Tuning a minibinder against an archaeal sigma 70 region 4 domain protein

A leucine flanked by two aspartates marks this site, a greasy side chain in acidic surroundings. It belongs to the target, an RNA polymerase sigma factor 70 region 4 type 2 domain-containing protein from Candidatus Woesearchaeota. All structures and binding outcomes here are a model's predictions, not measurements.

Target sequence: MPARPRKEKALDLLRQLREAGVSKEELLRAIQDLDAEPQHLIPKDIFPSDLGVIEAVVKFLHEQRGMRFADIARLTKRSAKSVWLSYRNAKSKHEGPITSRESPCIPLAIFSDDRGALEALAIHLHDTGLRYADIARILGRDARVIWSSVQRGRRK

Starting binder: DDSSSSDAEAMAAMVKIFLALIRFLAELMDGNGDDLSPEEAYKAFRVAMRIAEIVYRKFLRRIPSSNTRARRILRRKFQKVKRKFEKIYNQ

The two are predicted to dock like this:
Amino acid sequence: MPARPRKEKALDLLRQLREAGVSKEELLRAIQDLDAEPQHLIPKDIFPSDLGVIEAVVKFLHEQRGMRFADIARLTKRSAKSVWLSYRNAKSKHEGPITSRESPCIPLAIFSDDRGALEALAIHLHDTGLRYADIARILGRDARVIWSSVQRGRRK
Amino acid sequence: DDSSSSDAEAMAAMVKIFLALIRFLAELMDGNGDDLSPEEAYKAFRVAMRIAEIVYRKFLRRIPSSNTRARRILRRKFQKVKRKFEKIYNQ
Repeated sequence: MPARPRKEKALDLLRQLREAGVSKEELLRAIQDLDAEPQHLIPKDIFPSDLGVIEAVVKFLHEQRGMRFADIARLTKRSAKSVWLSYRNAKSKHEGPITSRESPCIPLAIFSDDRGALEALAIHLHDTGLRYADIARILGRDARVIWSSVQRGRRK
Repeated sequence: DDSSSSDAEAMAAMVKIFLALIRFLAELMDGNGDDLSPEEAYKAFRVAMRIAEIVYRKFLRRIPSSNTRARRILRRKFQKVKRKFEKIYNQ
């Protein structure tokens, strides 16, 4: 027999939060703030070491998600020509499809900042709690490079 | 000191809520390929992180600013729960 329904556990948690002084309005505002975040997600395991970060993103989105270059350009705030060139370079560097477990994910919008793509990625992963060594392992890069990318990106 | 006993009670109450959040998030993420889309799983993780921060700030206000030891312990507990959420989500 399954444990208590997930709904009943959620109601118990909400009661505990209310008793701690967390108002319904605070919870709703927090959820609304998170809903304003960009919704396109990509898996964090799509970054083989033979591709630049944006090259991997473009190849994955175009080949695995069927996105047009114009849409990728719009979502990453890059020119369509730059996106096409990234795809061409990715195809020449990496044979076959990028493999992924499809989870966990990161938001695509992190690449629309004025930072370099590796800087944006490393900052995001560190901000979600991964240690520099974990990020280095995921991206197939030197941990010192990851550390310096984070420091450099946070200064911008 | 009565404020010291009250501080311990606040810390225990915060930890109880953190444990409930951990359990709830772990059950939402169980089974991989369950009812949650990748987008829903990410949002659930972000909501858990935000709620824990709100709870932490509420309990931090209950601790006098002069009691730097208790406030440091509270911060340590908060950082610990965030690491636990990250482990649950990033598996």

The 91-residue binder uses three helices. Helix 1 meets target K9 and L13, helix 2 spans target A20 to L41, and helix 3 reaches the loops around target P104 and G129. Residues are the binder's unless marked as the target's. Each step makes replacements in the parent, the best design so far.

Problem: Does K16->R/V47->L/F59->Y raise, lower, or preserve predicted binding?

Solution: It raises it, and this design becomes the parent. On helix 2, V47 touches only target L34, while the longer leucine also reaches target I31. Position 16 still grazes target Q16, and 59 still rests on target A20. Fuller hydrophobic packing is a plausible cause, though no replacement is tested alone.

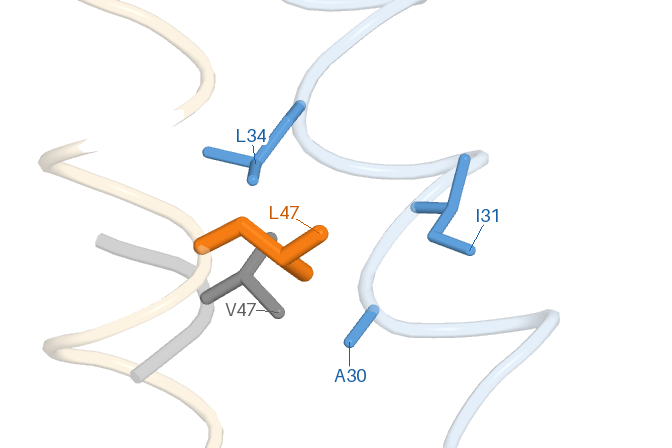
V47->L is shown with the old side chain gray, the new one orange, and target A30, I31 and L34 blue. Each close-up shows one of several predicted models, with close polar atoms joined by dashes; the discussion ignores those that don't recur across predictions.

Problem: Does I17->T/K43->Y/F78->Y leave modelled affinity intact?

Solution: Yes, it is about the same, and the parent stays. Y43 trades lysine's salt bridge with target D35 for a hydrogen bond and packing against target L34 and D35, perhaps an even exchange. Position 17 still touches target Q16, and 78 has no lasting contact.

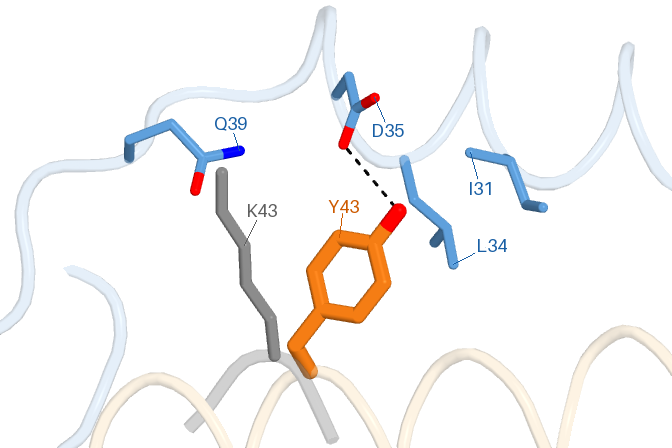
K43->Y appears beside target I31, L34, D35 and Q39.

Problem: Would I17->T/R50->K/E86->K be expected to make binding worse or better?

Solution: Better, and all three are kept. On helix 3, E86 pairs with target K44 and touches target L130; K86 instead hydrogen-bonds to the backbone of target D127 and lies along target T128 and G129. Lysine's amine suits a backbone carbonyl, which may help. K50 swaps a salt bridge with target E37 for packing against target A30, and T17 stays on target Q16.

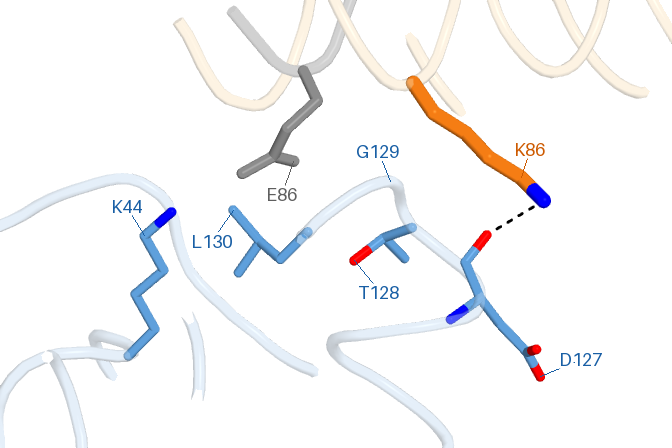
E86->K is shown with target K44 and D127 through L130.

Problem: Indicate whether E27->Q/L47->M/K58->Y raises, lowers, or preserves computed binding.

Solution: It lowers it sharply, and the model cannot place the binder reliably. In the parent, E27 pairs with target K9, L47 covers target A30, I31 and L34, and K58 links target E26 and the backbone of target G21. Removing two salt-bridging charges may be the cause, but there are no trustworthy new contacts to inspect.

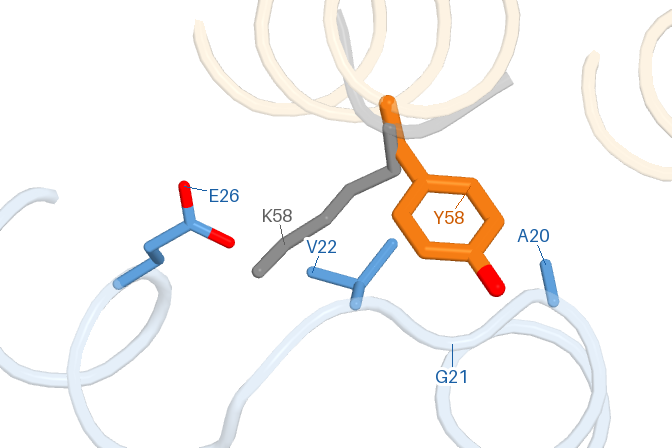
K58->Y is drawn near target A20, G21, V22 and E26.

Problem: Is predicted affinity unchanged by L28->A/A41->K?

Solution: No, it actually increases, giving a new parent. Shortening L28 on helix 1 removes its contact with target R6, while K41 on helix 2 just brushes target S103, where alanine had no steady partner. Elsewhere, K50 gains a salt bridge with target D33. These contacts do not clearly explain the gain.

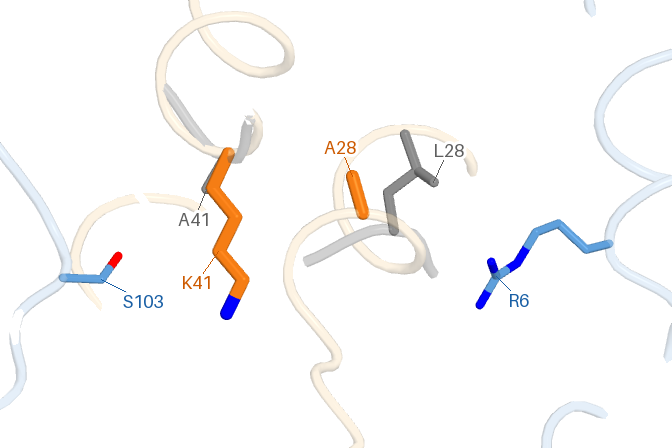
L28->A/A41->K appears with target R6 and S103.

Problem: In the model, would R23->D/G33->L/I51->L make binding worse or better?

Solution: Neither, so the parent stays. D23 loses arginine's salt bridge with target D12, L51 keeps target L27 but leaves target L17, and loop residue L33 newly grazes target R6. The lost contacts seem dispensable, or else are offset.

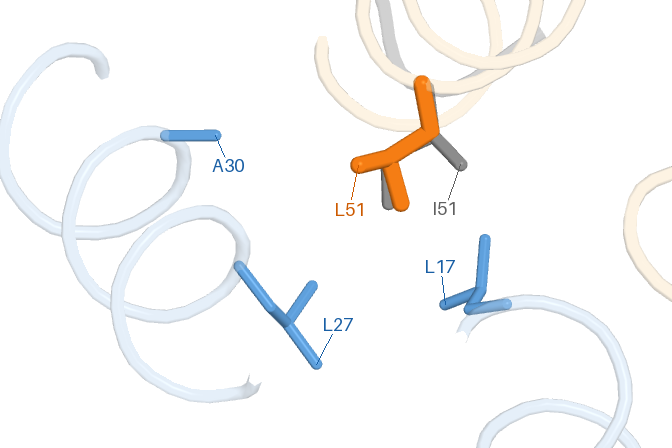
I51->L is shown among target L17, L27 and A30.

Problem: Does R46->L/Y59->N/N90->A raise, lower, or preserve expected binding?

Solution: It lowers it. L46 still touches target L34 but cannot pair with target E37, and N59 leaves target A20. A90 merely rests against target G129, whereas N90 hydrogen-bonds to target K44 and the backbone of target T128. Any of these losses could contribute.

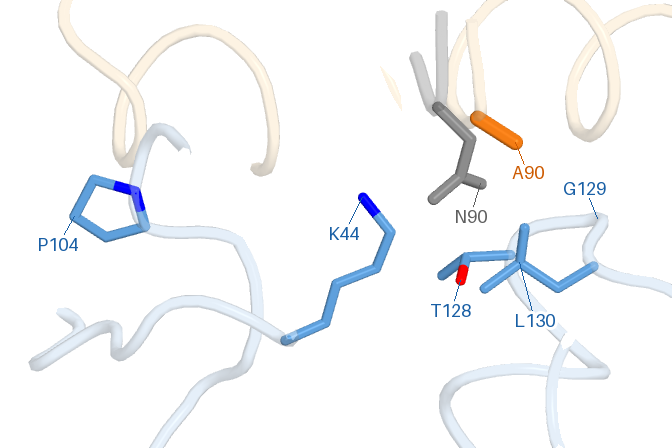
N90->A is drawn with target K44, T128, G129 and L130.

Problem: Does R46->L/L47->M/R62->H leave computed affinity intact?

Solution: No, it drops steeply. M47 keeps leucine's partners, but L46 again loses target E37, and H62 lacks arginine's hydrogen bonds to the backbone of target E19 and A20. Carbonyls at a helix end suit a long, positive donor, so histidine may fall short.

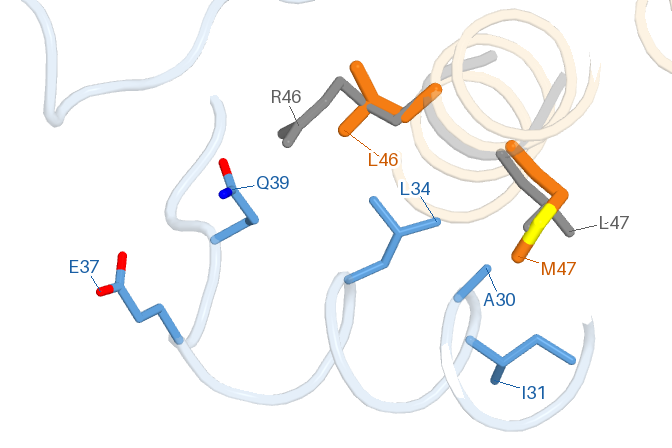
R46->L/L47->M appears beside target A30, I31, L34 and E37.

Problem: Would P38->K/L47->F/R62->P make predicted binding worse or better?

Solution: Far worse, with no dependable docking. The parent's P38 lies against target E102 and S103, L47 against the helix bearing target L34, and R62 by target E19 and A20. Proline cannot donate arginine's hydrogen bonds, and phenylalanine may crowd the target helix, though neither cause is isolated.

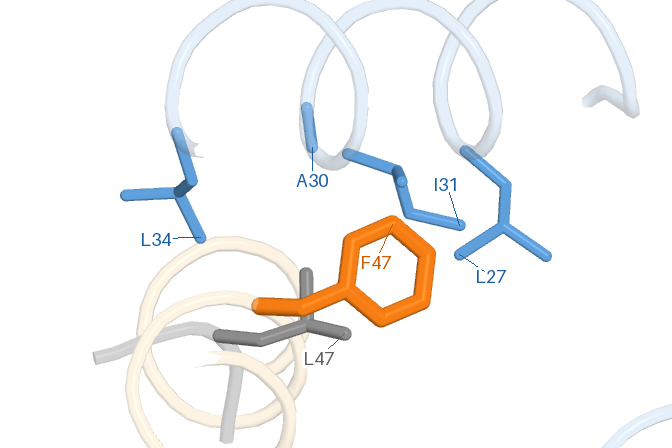
L47->F is overlaid on the parent's pose near target L27, A30, I31 and L34.

Problem: Indicate whether E27->T/I54->M raises, lowers, or preserves modelled binding.

Solution: It preserves it, and the parent stays. T27 gives up salt bridges with target R6 and K9, yet touches the first and hydrogen-bonds to the second. Packing at 54 moves from target V22 to target E26. A negative charge at 27 thus appears optional.

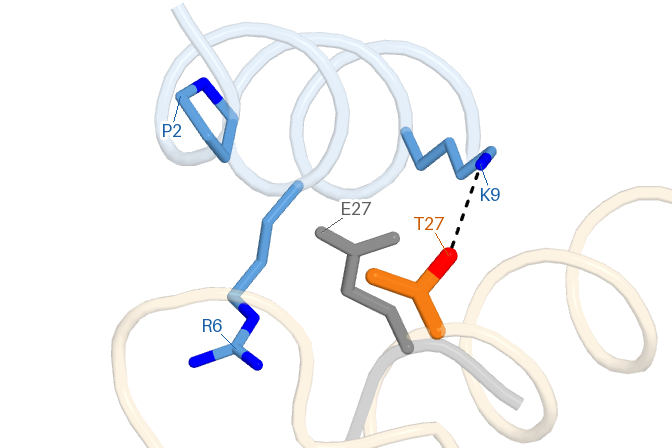
E27->T is shown with target P2, R6 and K9.

Problem: Does predicted affinity hold steady with F24->I/E39->I/K58->R?

Solution: No, it drops. I24 retains target L13 and adds target K9, and I39 retains target L41. R58 keeps the salt bridge with target E26 but loses lysine's hydrogen bond to target G21 and its packing along that loop. Charge alone may not suffice here.

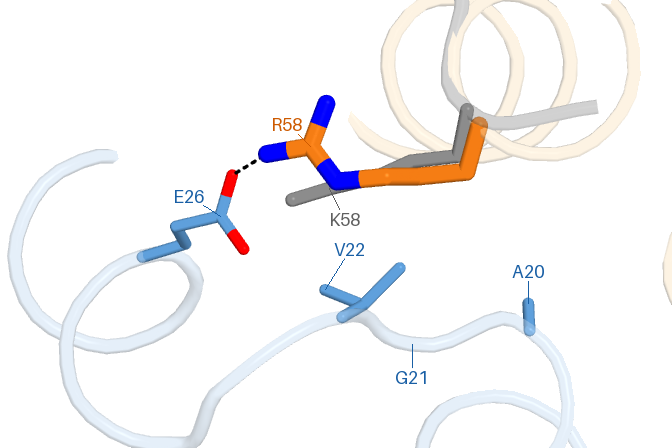
K58->R appears beside target A20, G21, V22 and E26.

Problem: Would A20->Q/K58->R be expected to make binding worse or better?

Solution: Much worse. Binder A20 sits against target L13, whereas the larger Q20 meets target Q16, and T17 and R23 on the same helix lose contacts. R58 bonds to both target G21 and E26 this time, but again lacks lysine's packing. Crowding at 20 may compound a poorer fit at 58.

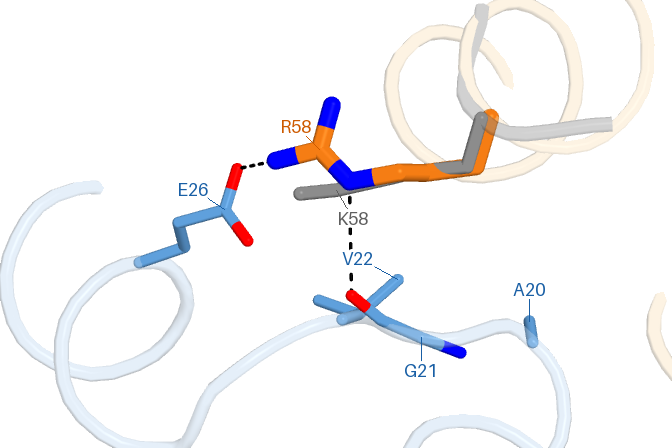
K58->R is drawn with target A20 through V22 and E26.

Problem: Does A13->L/D35->I/V55->E raise, lower, or preserve computed binding?

Solution: It lowers it greatly, and the binder shifts. V55 rests on target A20, but E55 ends up near the like charge of target E26. Loop residue I35 engages target R6 and K9, where aspartate only grazed the former, and binder L13 loses alanine's faint touch on target Q16. Repulsion at 55 or the new loop contacts could drive the shift.

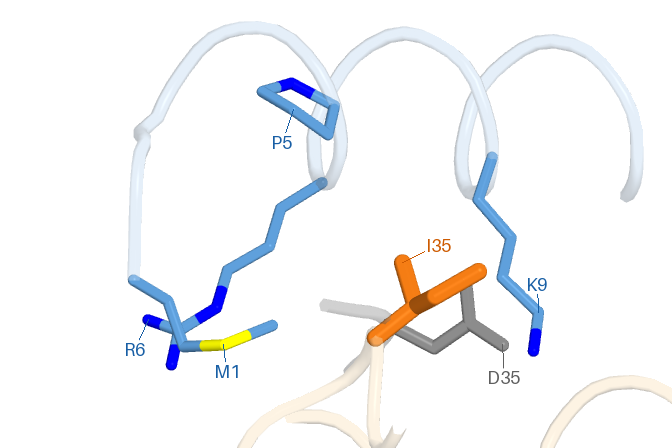
D35->I is shown near target M1, P5, R6 and K9, with the parent overlaid on the new pose.

Problem: Does T17->L/E39->Q/K58->I leave modelled affinity intact?

Solution: No, it falls. Positions 17 and 39 keep their partners, target Q16 and L41. I58 still touches target V22 but has no amine for target G21 or E26, the likeliest explanation, although R23 and K50 also lose salt bridges.

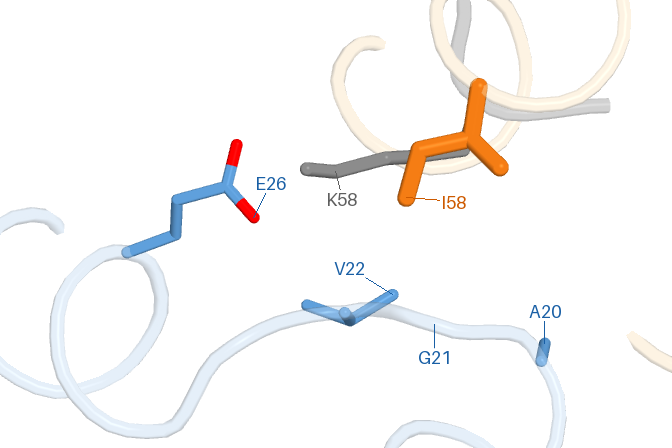
K58->I appears with target A20, G21, V22 and E26.

Problem: In the model, would L47->K/N90->D make binding worse or better?

Solution: Worse, despite new salt bridges. K47 leaves target A30 and pairs with target D35, which K43 gives up. D90 pairs with target K44 but loses target T128 and L130. Charge probably suits the greasy patch at 47 poorly, and aspartate lacks asparagine's side-chain hydrogen-bond donor.

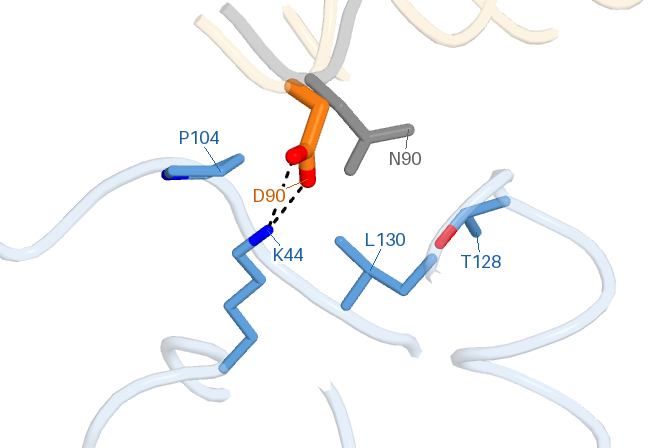
N90->D is drawn among target K44, P104, T128 and L130.

Problem: Indicate whether E27->T/Y89->L/N90->L raises, lowers, or preserves predicted binding.

Solution: It lowers it sharply. L89 loses tyrosine's packing against target P104 and its hydrogen bond to the backbone of target C105. L90 touches target C105 and T128 without asparagine's hydrogen bonds. T27 retains only a contact with target R6, but was tolerated earlier, so suspicion falls on helix 3.

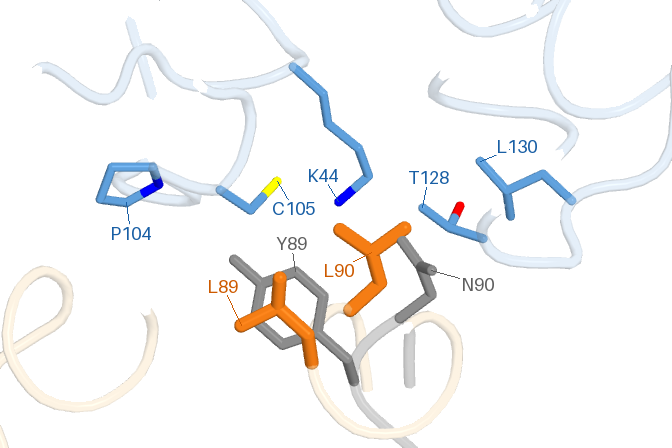
Y89->L/N90->L is shown with target K44, P104, C105 and T128.

Problem: Does L21->H/Y42->P/L47->T leave expected affinity intact?

Solution: No, it drops greatly, and no reliable complex emerges. In the parent, L21 covers target L13, Y42 covers target L41, and L47 covers target A30, I31 and L34. Histidine and threonine probably match these greasy surfaces poorly, and proline may distort helix 2.

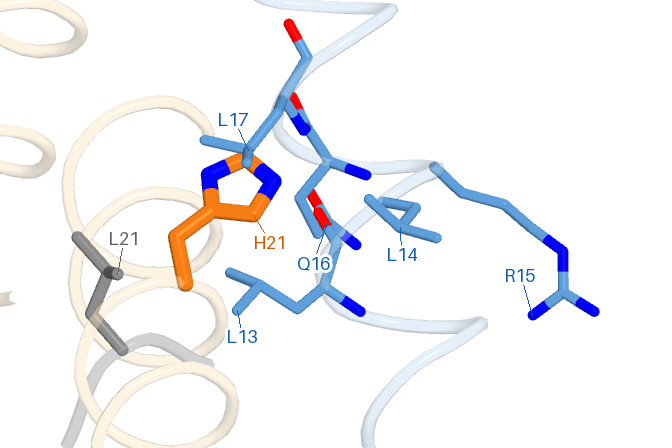
L21->H is overlaid on the parent's pose beside target L13 through L17.

The best design comes from the fifth step and carries K16->R/I17->T/L28->A/A41->K/V47->L/R50->K/F59->Y/E86->K. It is predicted to bind far better than the start, with a confidently modelled interface.

Final binder: DDSSSSDAEAMAAMVRTFLALIRFLAEAMDGNGDDLSPEEKYKAFRLAMKIAEIVYRKYLRRIPSSNTRARRILRRKFQKVKRKFKKIYNQ

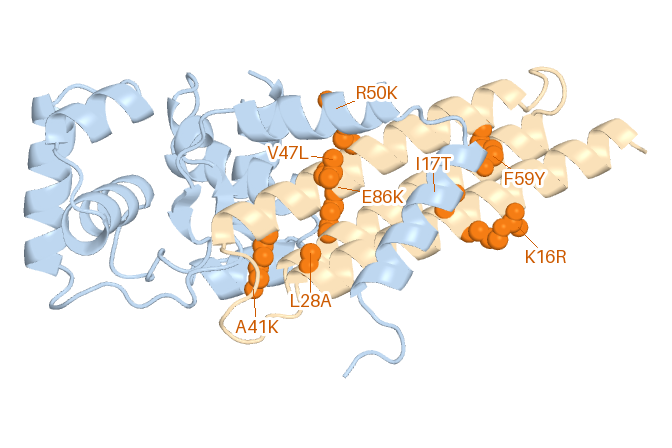
The final complex shows the target in pale blue and the binder in pale orange, with side chains that differ from the start as orange spheres.

The predictions favor a hydrophobic center, though grouped replacements make each preference an inference. That means leucine at 47 against target A30, I31 and L34, a small A20 and greasy L21 against target L13, Y42 against target L41, and V55 against target A20.

Around that center, they favor side chains that donate hydrogen bonds to the target's backbone: K58 to target G21, R62 to target E19 and A20, K86 to target D127, Y89 to target C105, and N90 to target T128. Positive residues at 43, 46, 50 and 58 complement the nearby acids, while 23, 27, 43, 51 and 54 allow some variation. The predictions argue against charge at 47 or 55, new prolines at the interface, and stripping donors from 62, 89 or 90. At 58 they favor lysine, even over arginine.